# Shaping a minibinder against ribosomal RNA large subunit methyltransferase J

A phenylalanine on a strand of the target offers its aromatic ring to side chains from two binder helices. Around it lie a leucine, a cysteine, a proline and several asparagines. The target is ribosomal RNA large subunit methyltransferase J from Gammaproteobacteria, and the binder has 94 residues.

Target sequence: MLSYRHSFHAGNFADVLKHIVLVEIIQYLQQKPKPLDYIDTHSGAGLYNLNADTANKLSEHLGGIGKLDANDYPEVSRYFELVQQCDPSGELSFYPGSPLLAKQMLRQDDKSWLTELHPKDYQHLLNNMGSDRRIRVSQEDGLKRLMGLLPPQSRRALVLIDPSYEIKTEYQQVFDAIAKGYKKFATGVYALWYPVVERARIDRLDQQFIDSGIRNIQRFELGVSADSDEKGMTSSGMYVVNPPWKLMATMEAILPRLAEAVSVDNSLHYRCQTLVAE

Starting binder sequence: MTEEEHQEMIEYLEANLREILKMAKQASAMLLAQGGKDKEKVALYEDVQEKITELQAKILNFAEVKEDKERMRQYEETKELIEYLYSKLREILS

Modelled complex:
């Protein structure tokens, strides 16, 4: 199980996938002038110091963002630009969480709705977002807050759901939240991050989406090694409901290269799939 | 203030952040070489690293401010954090 302290994991292979998908979705939605609401149910601290804990440092970012050269990925250059803007030394000292990636992209009339329940992460998030009238930071249950935010006044939203999965009921809770949100706002873009620790849990989540009546679901997964019930998280992925039309083509182009860059064995581990058609 | 002056202030703050990051690497190497035996310095280092994250966030927020009064307030507040960090890093490295 993943630790609730995301600072140990910031910039790892899972963050790379999650944030590329996030940035690509926001870019697509911003091609139209109509305002966008970004909703982040499990926001975290928003900015991470990759060198913070010398005694217990895992250096997971060296196996993620640290394996990548931005020049090899022109297809997703915006993601790398945003990460680099947060890291002025260029030496992998800082990595932005989803709230800060989104903040850097907000237009004047766009809004971010950020929830974080953990007291310390909430305080860090509040401080890291600064005084920005486009951004509302709340300390509450993000899945409950989501229901009160849908539909947004703008009638356009990207929802990111990215819990720690320390509690096994979260697998069901995130599906239920998307199903309920979709009923309230069927045109929203819903992005769900998931870890592959036990593949069977993800197979069940797949089946729930397939059986749900929700249409137009794509899935993008990146792994460092083969599935294993004994080695913690070997892969992670994103379900995307109502994905932008170019997202699949972009991810098909880059996922094999990402998988090669982060692999710790001699195999490529990725998935790039339409789970449910339009 | 002019936008050129605002940019120069951003660059000044970023240059100090880079120096602080360099000093923090030196502090980390020293504490690791000592096996983490000086628990008071290890605890101070951990607080320093948290404040370094705060410094970067303040610089990023400062870059987005447009009102001169708020720019000056944030600039002075950020310089105070820089001075604090230099002081604590020197203490660790002493």
């Amino acid at each position: 199980m993943l630790s609730y302290r995301h600072s140990f994991h910031a910039g790892n292979f899972a963050d790379v996938l999650k944030h590329i998908v996030l940035v690509e979705i926001i870019q697509y939605l911003q091609q139209k002038p109509k305002p966008l609401d970004y909703i982040d149910t499990h926001s975290g601290a928003g900015l991470y110091n990759l060198n913070a804990d010398t005694a217990n440092k895992l250096s997971e970012h060296l196996g993620g963002i640290g394996k990548l050269d931005a020049n090899d990925y022109p297809e997703v250059s915006r993601y790398f630009e945003l990460v680099q803007q947060c890291d002025p030394s260029g030496e992998l000292s800082f990595y932005p969480g989803s709230p800060l990636l989104a903040k850097q992209m907000l237009r004047q009339d766009d809004k971010s709705w950020l929830t974080e329940l953990h007291p310390k992460d909430y305080q860090h998030l509040l401080n890291n977002m600064g005084s920005d009238r486009r951004i509302r930071v709340s300390q509450e249950d993000g899945l409950k807050r989501l229901m009160g935010l849908l539909p947004p006044q703008s009638r356009r939203a990207l929802v990111l759901i990215d819990p720690s999965y320390e509690i096994k009921t979260e697998y069901q809770q995130v599906f239920d939240a998307i199903a309920k949100g979709y009923k309230k706002f069927a045109t929203g873009v819903y992005a769900l991050w998931y870890p592959v620790v036990e593949r069977a849990r993800i197979d069940r989540l797949d089946q729930q989406f397939i059986d749900s009546g929700i249409r137009n679901i794509q899935r993008f997964e990146l792994g460092v090694s083969a599935d294993s019930d004994e080695k913690g998280m070997t892969s992670s992925g994103m379900y995307v409901v109502n994905p932008p039309w170019k997202l699949m083509a972009t991810m098909e182009a880059i996922l094999p290269r990402l998988a090669e860059a982060v692999s710790v064995d001699n195999s490529l581990h990725y998935r790039c799939q339409t789970l449910v058609a339009e | 203030m002019t936008e050129e002056e605002h940019q120069e202030m951003i660059e000044y703050l970023e240059a100090n952040l880079r120096e602080i990051l360099k000093m923090a690497k030196q502090a980390s190497a020293m504490l690791l070489a000592q096996g983490g035996k000086d628990k008071e310095k290890v605890a101070l280092y951990e607080d320093v690293q948290e404040k370094i994250t705060e410094l970067q966030a303040k610089i990023l927020n400062f870059a987005e401010v447009k009102e001169d009064k708020e720019r000056m307030r944030q600039y002075e507040e950020t310089k105070e954090l820089i001075e604090y960090l230099y002081s604590k890093l020197r203490e660790i490295l002493s």

At the start, binder L17 and L21 in helix 1 and I52 and Q56 in helix 2 surround that phenylalanine, target F94. Helix 2 supplies most of the other contacts, from binder Y45 against target T54 to binder N61 against target K103. Every structure and shift in binding described here is computed, with no measurement behind it. Changes always refer to the binder and are made on the best design so far.

## Design 1: Y45L/A57V

What happens with leucine at 45 and valine at 57, both in helix 2?

Prediction: Binding is expected to weaken, and the start remains the best design so far. Leucine loses the tyrosine's contact with target T54. Valine rests on target N128 as alanine does, but binder L60 leaves target C86. Either change could be responsible.

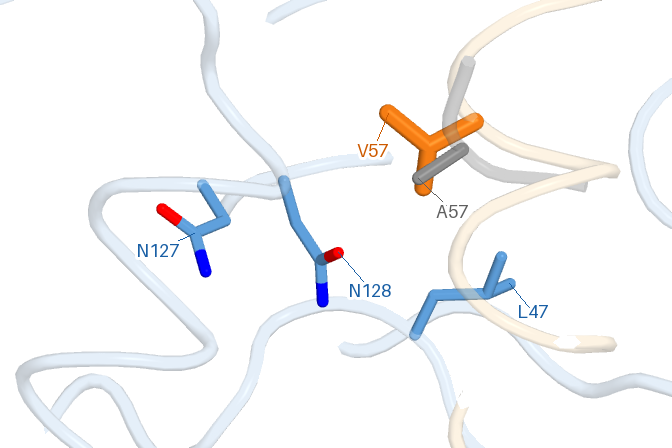
A57V near target L47, N127 and N128, with the old side chain gray, the new one orange and target residues blue. Throughout, dashed lines are the polar contacts of just the one model drawn; a bond that most other predictions lack is treated as absent in the text.

## Design 2: R18V/L60D

How does the binder fare with valine at 18 in helix 1 and aspartate at 60 in helix 2?

Prediction: Computed binding is far weaker. Beforehand, R18 lies against target S89 and L60 against target C86; afterward, the binder cannot be placed reliably. A charge in a nonpolar contact is a plausible cost, though the loss of the arginine may also matter.

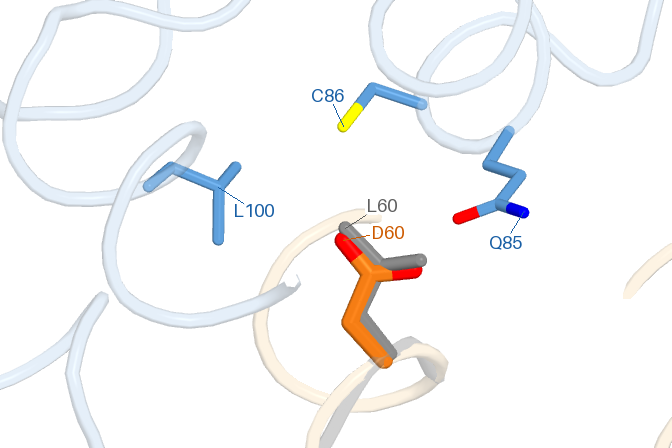
L60D overlaid on the earlier design's pose, with target Q85, C86 and L100.

## Design 3: I52Y

What does an aromatic side chain do at 52, midway along helix 2?

Prediction: I52Y is predicted to weaken binding greatly. Isoleucine sits against target F94, while the tyrosine variant has no dependable bound arrangement. Aromatic rings can stack, but this space probably suits a smaller, wholly nonpolar side chain.

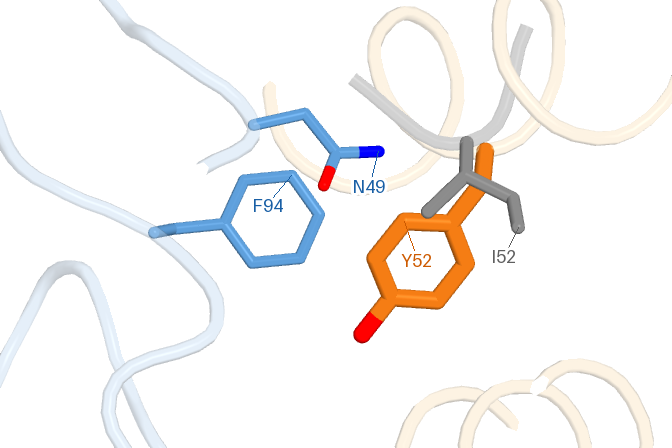
I52Y beside target N49 and F94.

## Design 4: A57G

What follows from removing the methyl group at 57 in helix 2?

Prediction: Modelled binding is stronger, and A57G is carried forward. Alanine presses on target N128, whereas glycine only grazes target L47 and N128. Binder T53 gains contact with target N49, and binder N61 adds a hydrogen bond to the backbone of target N127. Glycine usually costs helix stability, but here it may let the helix settle closer.

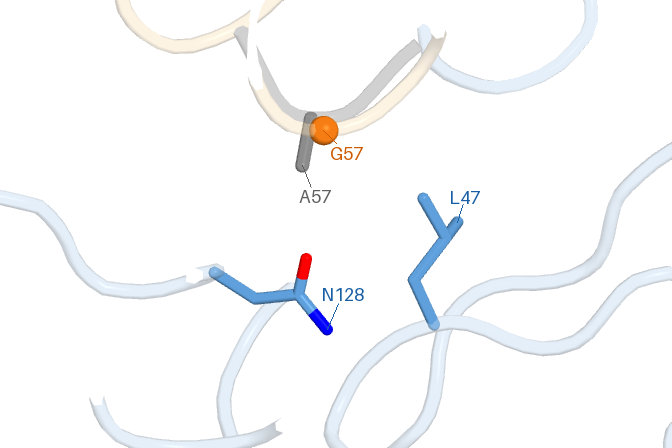
A57G beside target L47 and N128.

## Design 5: E80A

Does replacing a helix 3 glutamate with alanine matter?

Prediction: Expected binding is about the same, and E80A is not kept. Neither side chain touches the target consistently, which probably explains why the charge is dispensable.

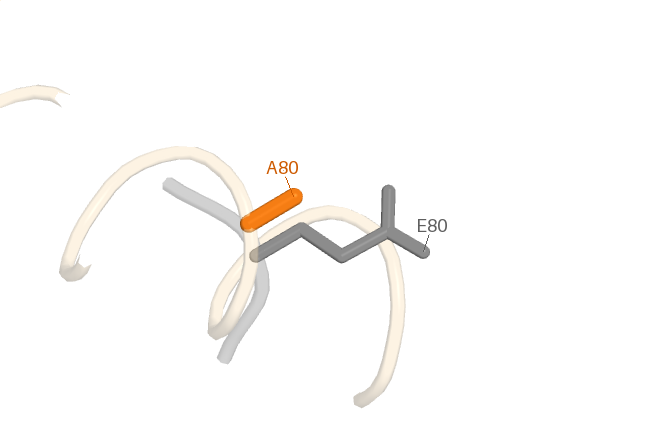
E80A, with no target residue near enough to draw.

## Design 6: I52V/L60M

What comes of two nonpolar swaps in helix 2, valine at 52 and methionine at 60?

Prediction: The pair leaves predicted binding essentially unchanged and is set aside. The shorter valine still meets target F94. Methionine keeps the leucine's contact with target C86 and also reaches target L100. Both positions seem to accept similar aliphatic residues, although opposing effects could cancel.

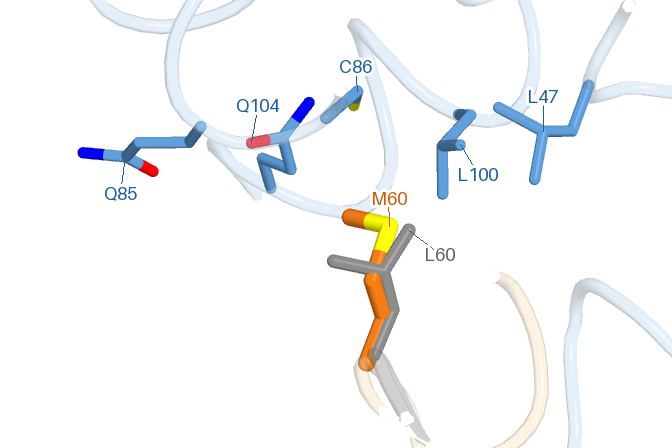
L60M among target L47, Q85, C86, L100 and Q104.

## Design 7: Q56L

How does leucine compare with glutamine at 56 in helix 2?

Prediction: With leucine, predicted binding is weaker. Both residues nestle against target L47, P88 and F94, but only glutamine hydrogen-bonds to the backbone of target C86. Binder T53 also loses target N49, while binder E14 and R18 pick up target P88 and S89, respectively. The missing hydrogen bond is a likely cause.

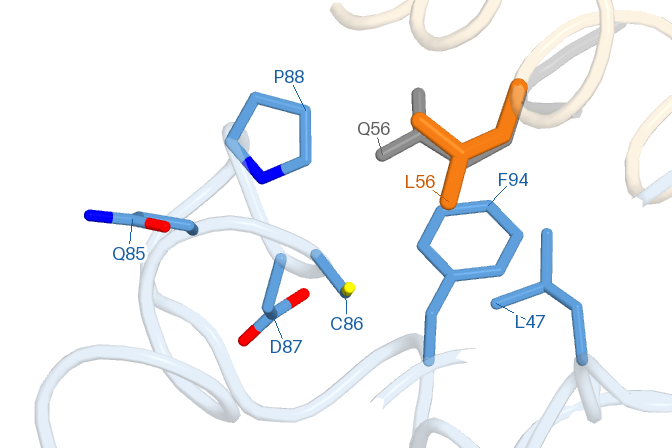
Q56L among target L47, Q85, C86, D87, P88 and F94.

## Design 8: Q49L/T53S

What if helix 2 carries leucine at 49 and serine at 53?

Prediction: Together they are predicted to weaken binding sharply. In the best design so far, binder Q49 hydrogen-bonds to target N49 and touches target A52, while binder T53 leans on target L47 and N49. The variant's placement is uncertain. Leucine lacks the amide and serine lacks threonine's methyl group, so either loss could loosen this patch.

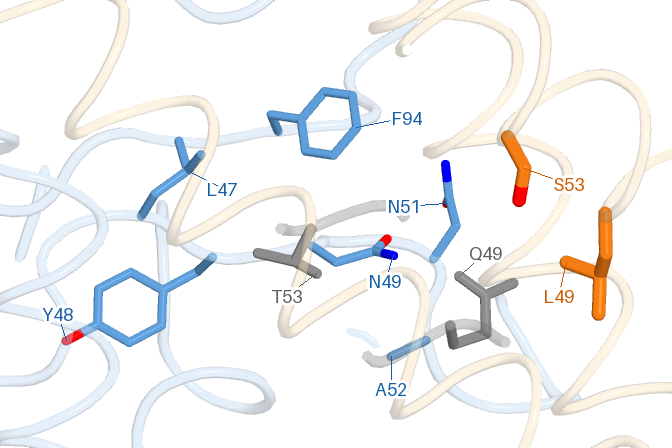
Q49L/T53S overlaid on the earlier design's pose, with target L47, Y48, N49, N51, A52 and F94.

## Design 9: G36L/Q56N

What is the effect of leucine at loop position 36 with a shorter amide at 56?

Prediction: Computed binding holds roughly level, so neither change is adopted. Unlike glycine, the leucine brushes target T54. Asparagine preserves the contacts with target L47, P88 and F94 and the hydrogen bond to the C86 backbone, and binder E14 settles against target P88. Set beside Q56L, this suggests that the amide matters more than its exact reach.

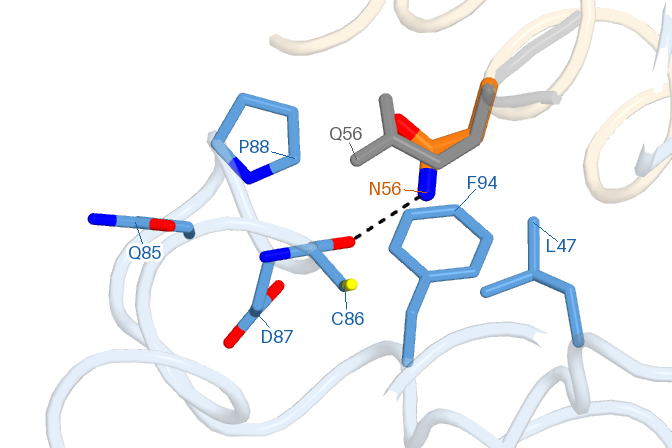
Q56N among target L47, Q85, C86, D87, P88 and F94.

## Design 10: Q56K

How does lysine fare at the same position?

Prediction: Q56K makes predicted binding much weaker. Glutamine combines nonpolar contacts with a hydrogen bond to the target backbone, while no reliable complex emerges with lysine. Lysine can donate hydrogen bonds too, but burying its charge among target L47, P88 and F94 is probably costly.

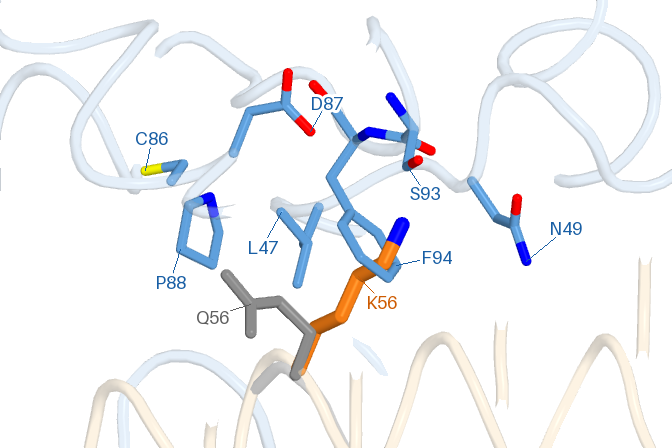
Q56K overlaid on the earlier design's pose, with target L47, N49, C86, D87, P88, S93 and F94.

## Design 11: N61E

What does glutamate do at 61 in helix 2, near target K103?

Prediction: Binding is predicted to be far weaker. Asparagine hydrogen-bonds to target K103 and the backbone of target N127. Glutamate forms no salt bridge and merely skims target G130 and S131. Binder E50 also loses target H124, and binder T53 loses target N49. The site appears to favor a short, neutral group that both donates and accepts hydrogen bonds.

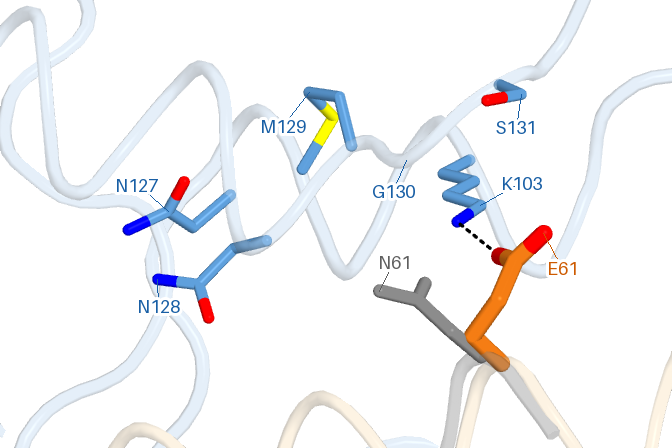
N61E near target K103, N127, N128, M129, G130 and S131.

## Design 12: I52K

What happens when the isoleucine at 52 becomes lysine?

Prediction: Modelled binding weakens greatly. Isoleucine covers part of target F94, but with lysine the binder finds no trustworthy position. As with tyrosine, a longer side chain with a polar tip seems ill suited to this nonpolar contact.

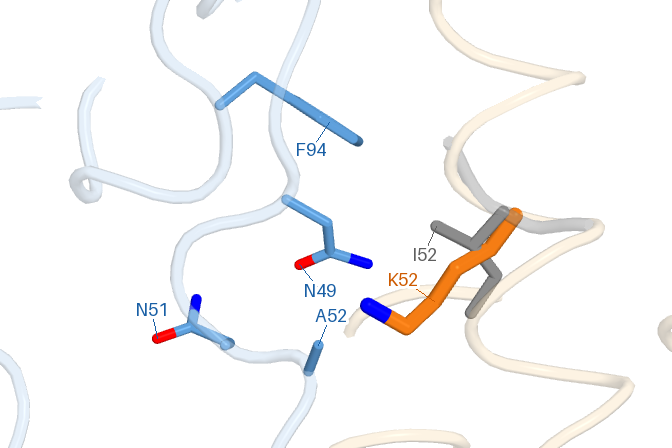
I52K overlaid on the earlier design's pose, with target N49, N51, A52 and F94.

## Design 13: Y45L/Q49N

How do leucine at 45 and asparagine at 49, a helical turn apart, perform together?

Prediction: The combination is expected to weaken binding. Leucine again gives up target T54. The new asparagine keeps a backbone hydrogen bond with target N49 and contact with target A52, but trades glutamine's other bond to target N49 for one to the A52 backbone. Binder T53 slips off target N49. Y45L appears in two losing designs, though never alone, so its share is uncertain.

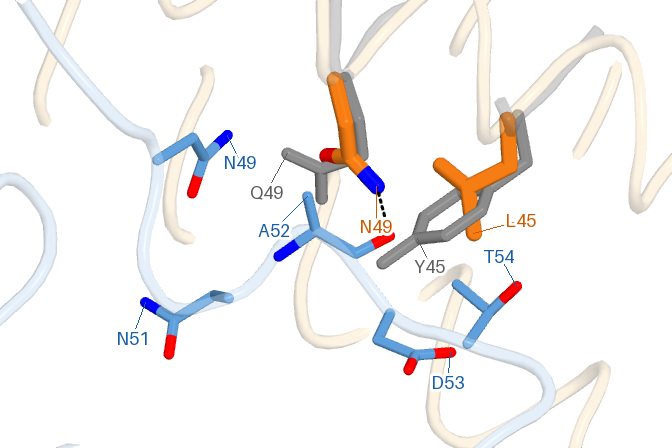
Y45L/Q49N beside target N49, N51, A52, D53 and T54.

## Design 14: Y45F

What if position 45 keeps its ring and loses its hydroxyl?

Prediction: There is little difference in predicted binding, and tyrosine stays. Phenylalanine still lies on target T54, although target N49 loses its backbone hydrogen bond with binder Q49 and its contact with binder T53. The ring seems more useful here than the hydroxyl.

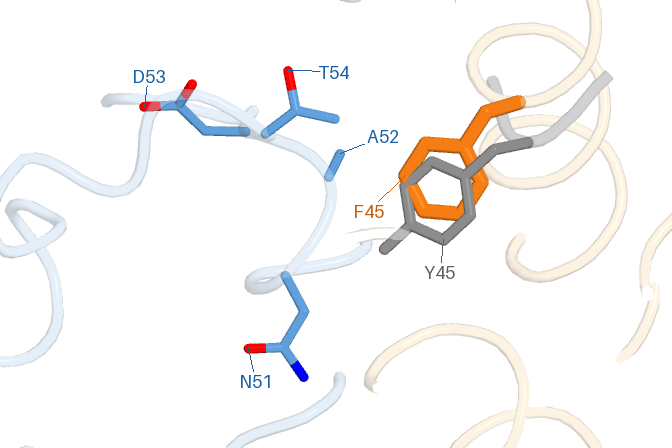
Y45F beside target N51, A52, D53 and T54.

## Design 15: E14R/T78L

What results from arginine at 14 in helix 1 and leucine at 78 in helix 3?

Prediction: The pair is predicted to strengthen binding, and both changes join A57G in the best design so far. Glutamate 14 only grazes target P88, and arginine makes no lasting target contact; neither does either residue at 78. Elsewhere, binder K58 now touches and hydrogen-bonds to target N127. The effect may be indirect, and neither change can be credited alone.

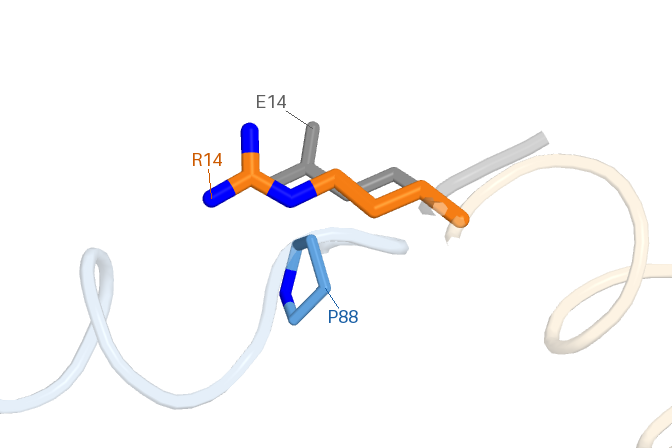
E14R near target P88.

## Design 16: K25R

Does exchanging lysine for arginine at 25 in helix 1 make a difference?

Prediction: Computed binding stays about where it is, and K25R is left out. In the best design so far, lysine lacks the salt bridge to target E91 seen at the start. Arginine forms that bridge, but the cost of shedding water may offset the attraction.

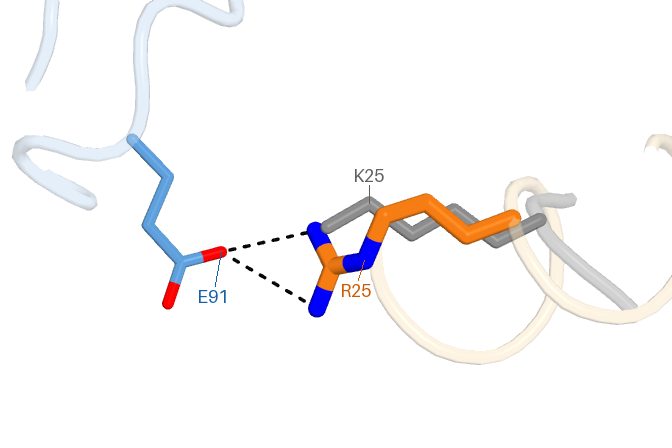
K25R beside target E91.

## Design 17: E67D

What does shortening the acidic side chain at loop position 67 do?

Prediction: With E67D, predicted binding is stronger, and the change is kept. Neither residue has a persistent target contact, and binder K58 loses its hold on target N127. The contacts do not explain this gain.

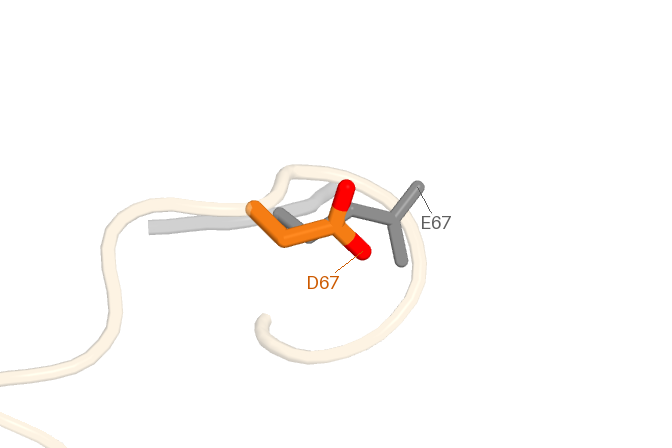
E67D, with no target residue near enough to draw.

## The best design overall

The best design is E14R/A57G/E67D/T78L. Its predicted binding is far stronger than that of the start, and its interface is modelled with confidence.

Final binder sequence: MTEEEHQEMIEYLRANLREILKMAKQASAMLLAQGGKDKEKVALYEDVQEKITELQGKILNFAEVKDDKERMRQYEELKELIEYLYSKLREILS

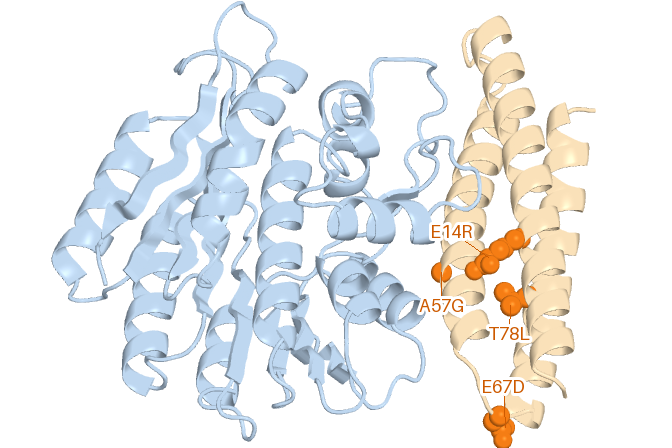
The whole final complex, with the target pale blue, the binder pale orange and side chains that differ from the start as orange spheres.

## What this target wants from a binder

The predictions favor a nonpolar center around target F94, formed by binder L17, L21 and a compact aliphatic residue at 52, either isoleucine or probably valine. Binder 56 does best with an amide that fits against target L47, P88 and F94 while hydrogen-bonding to the C86 backbone. Leucine, or probably methionine, at binder 60 covers target C86.

On one flank, the predictions favor an aromatic ring at binder 45 against target T54, with binder Q49 and T53 hydrogen-bonding to target N49. On the other, they favor glycine at binder 57 and asparagine at 61, which bonds to target K103 and the backbone of target N127 and N128. In the final model, binder E50 also engages target H124, and binder E64 pairs with target K103. Away from steady target contact, binder D67 and the R14/L78 pair are favored for unclear reasons.

The changes to avoid, as predicted, are tyrosine or lysine at 52, leucine or lysine at 56, and glutamate at 61. R18V/L60D, Q49L/T53S and both pairs containing Y45L are also disfavored, with the blame unresolved within each pair.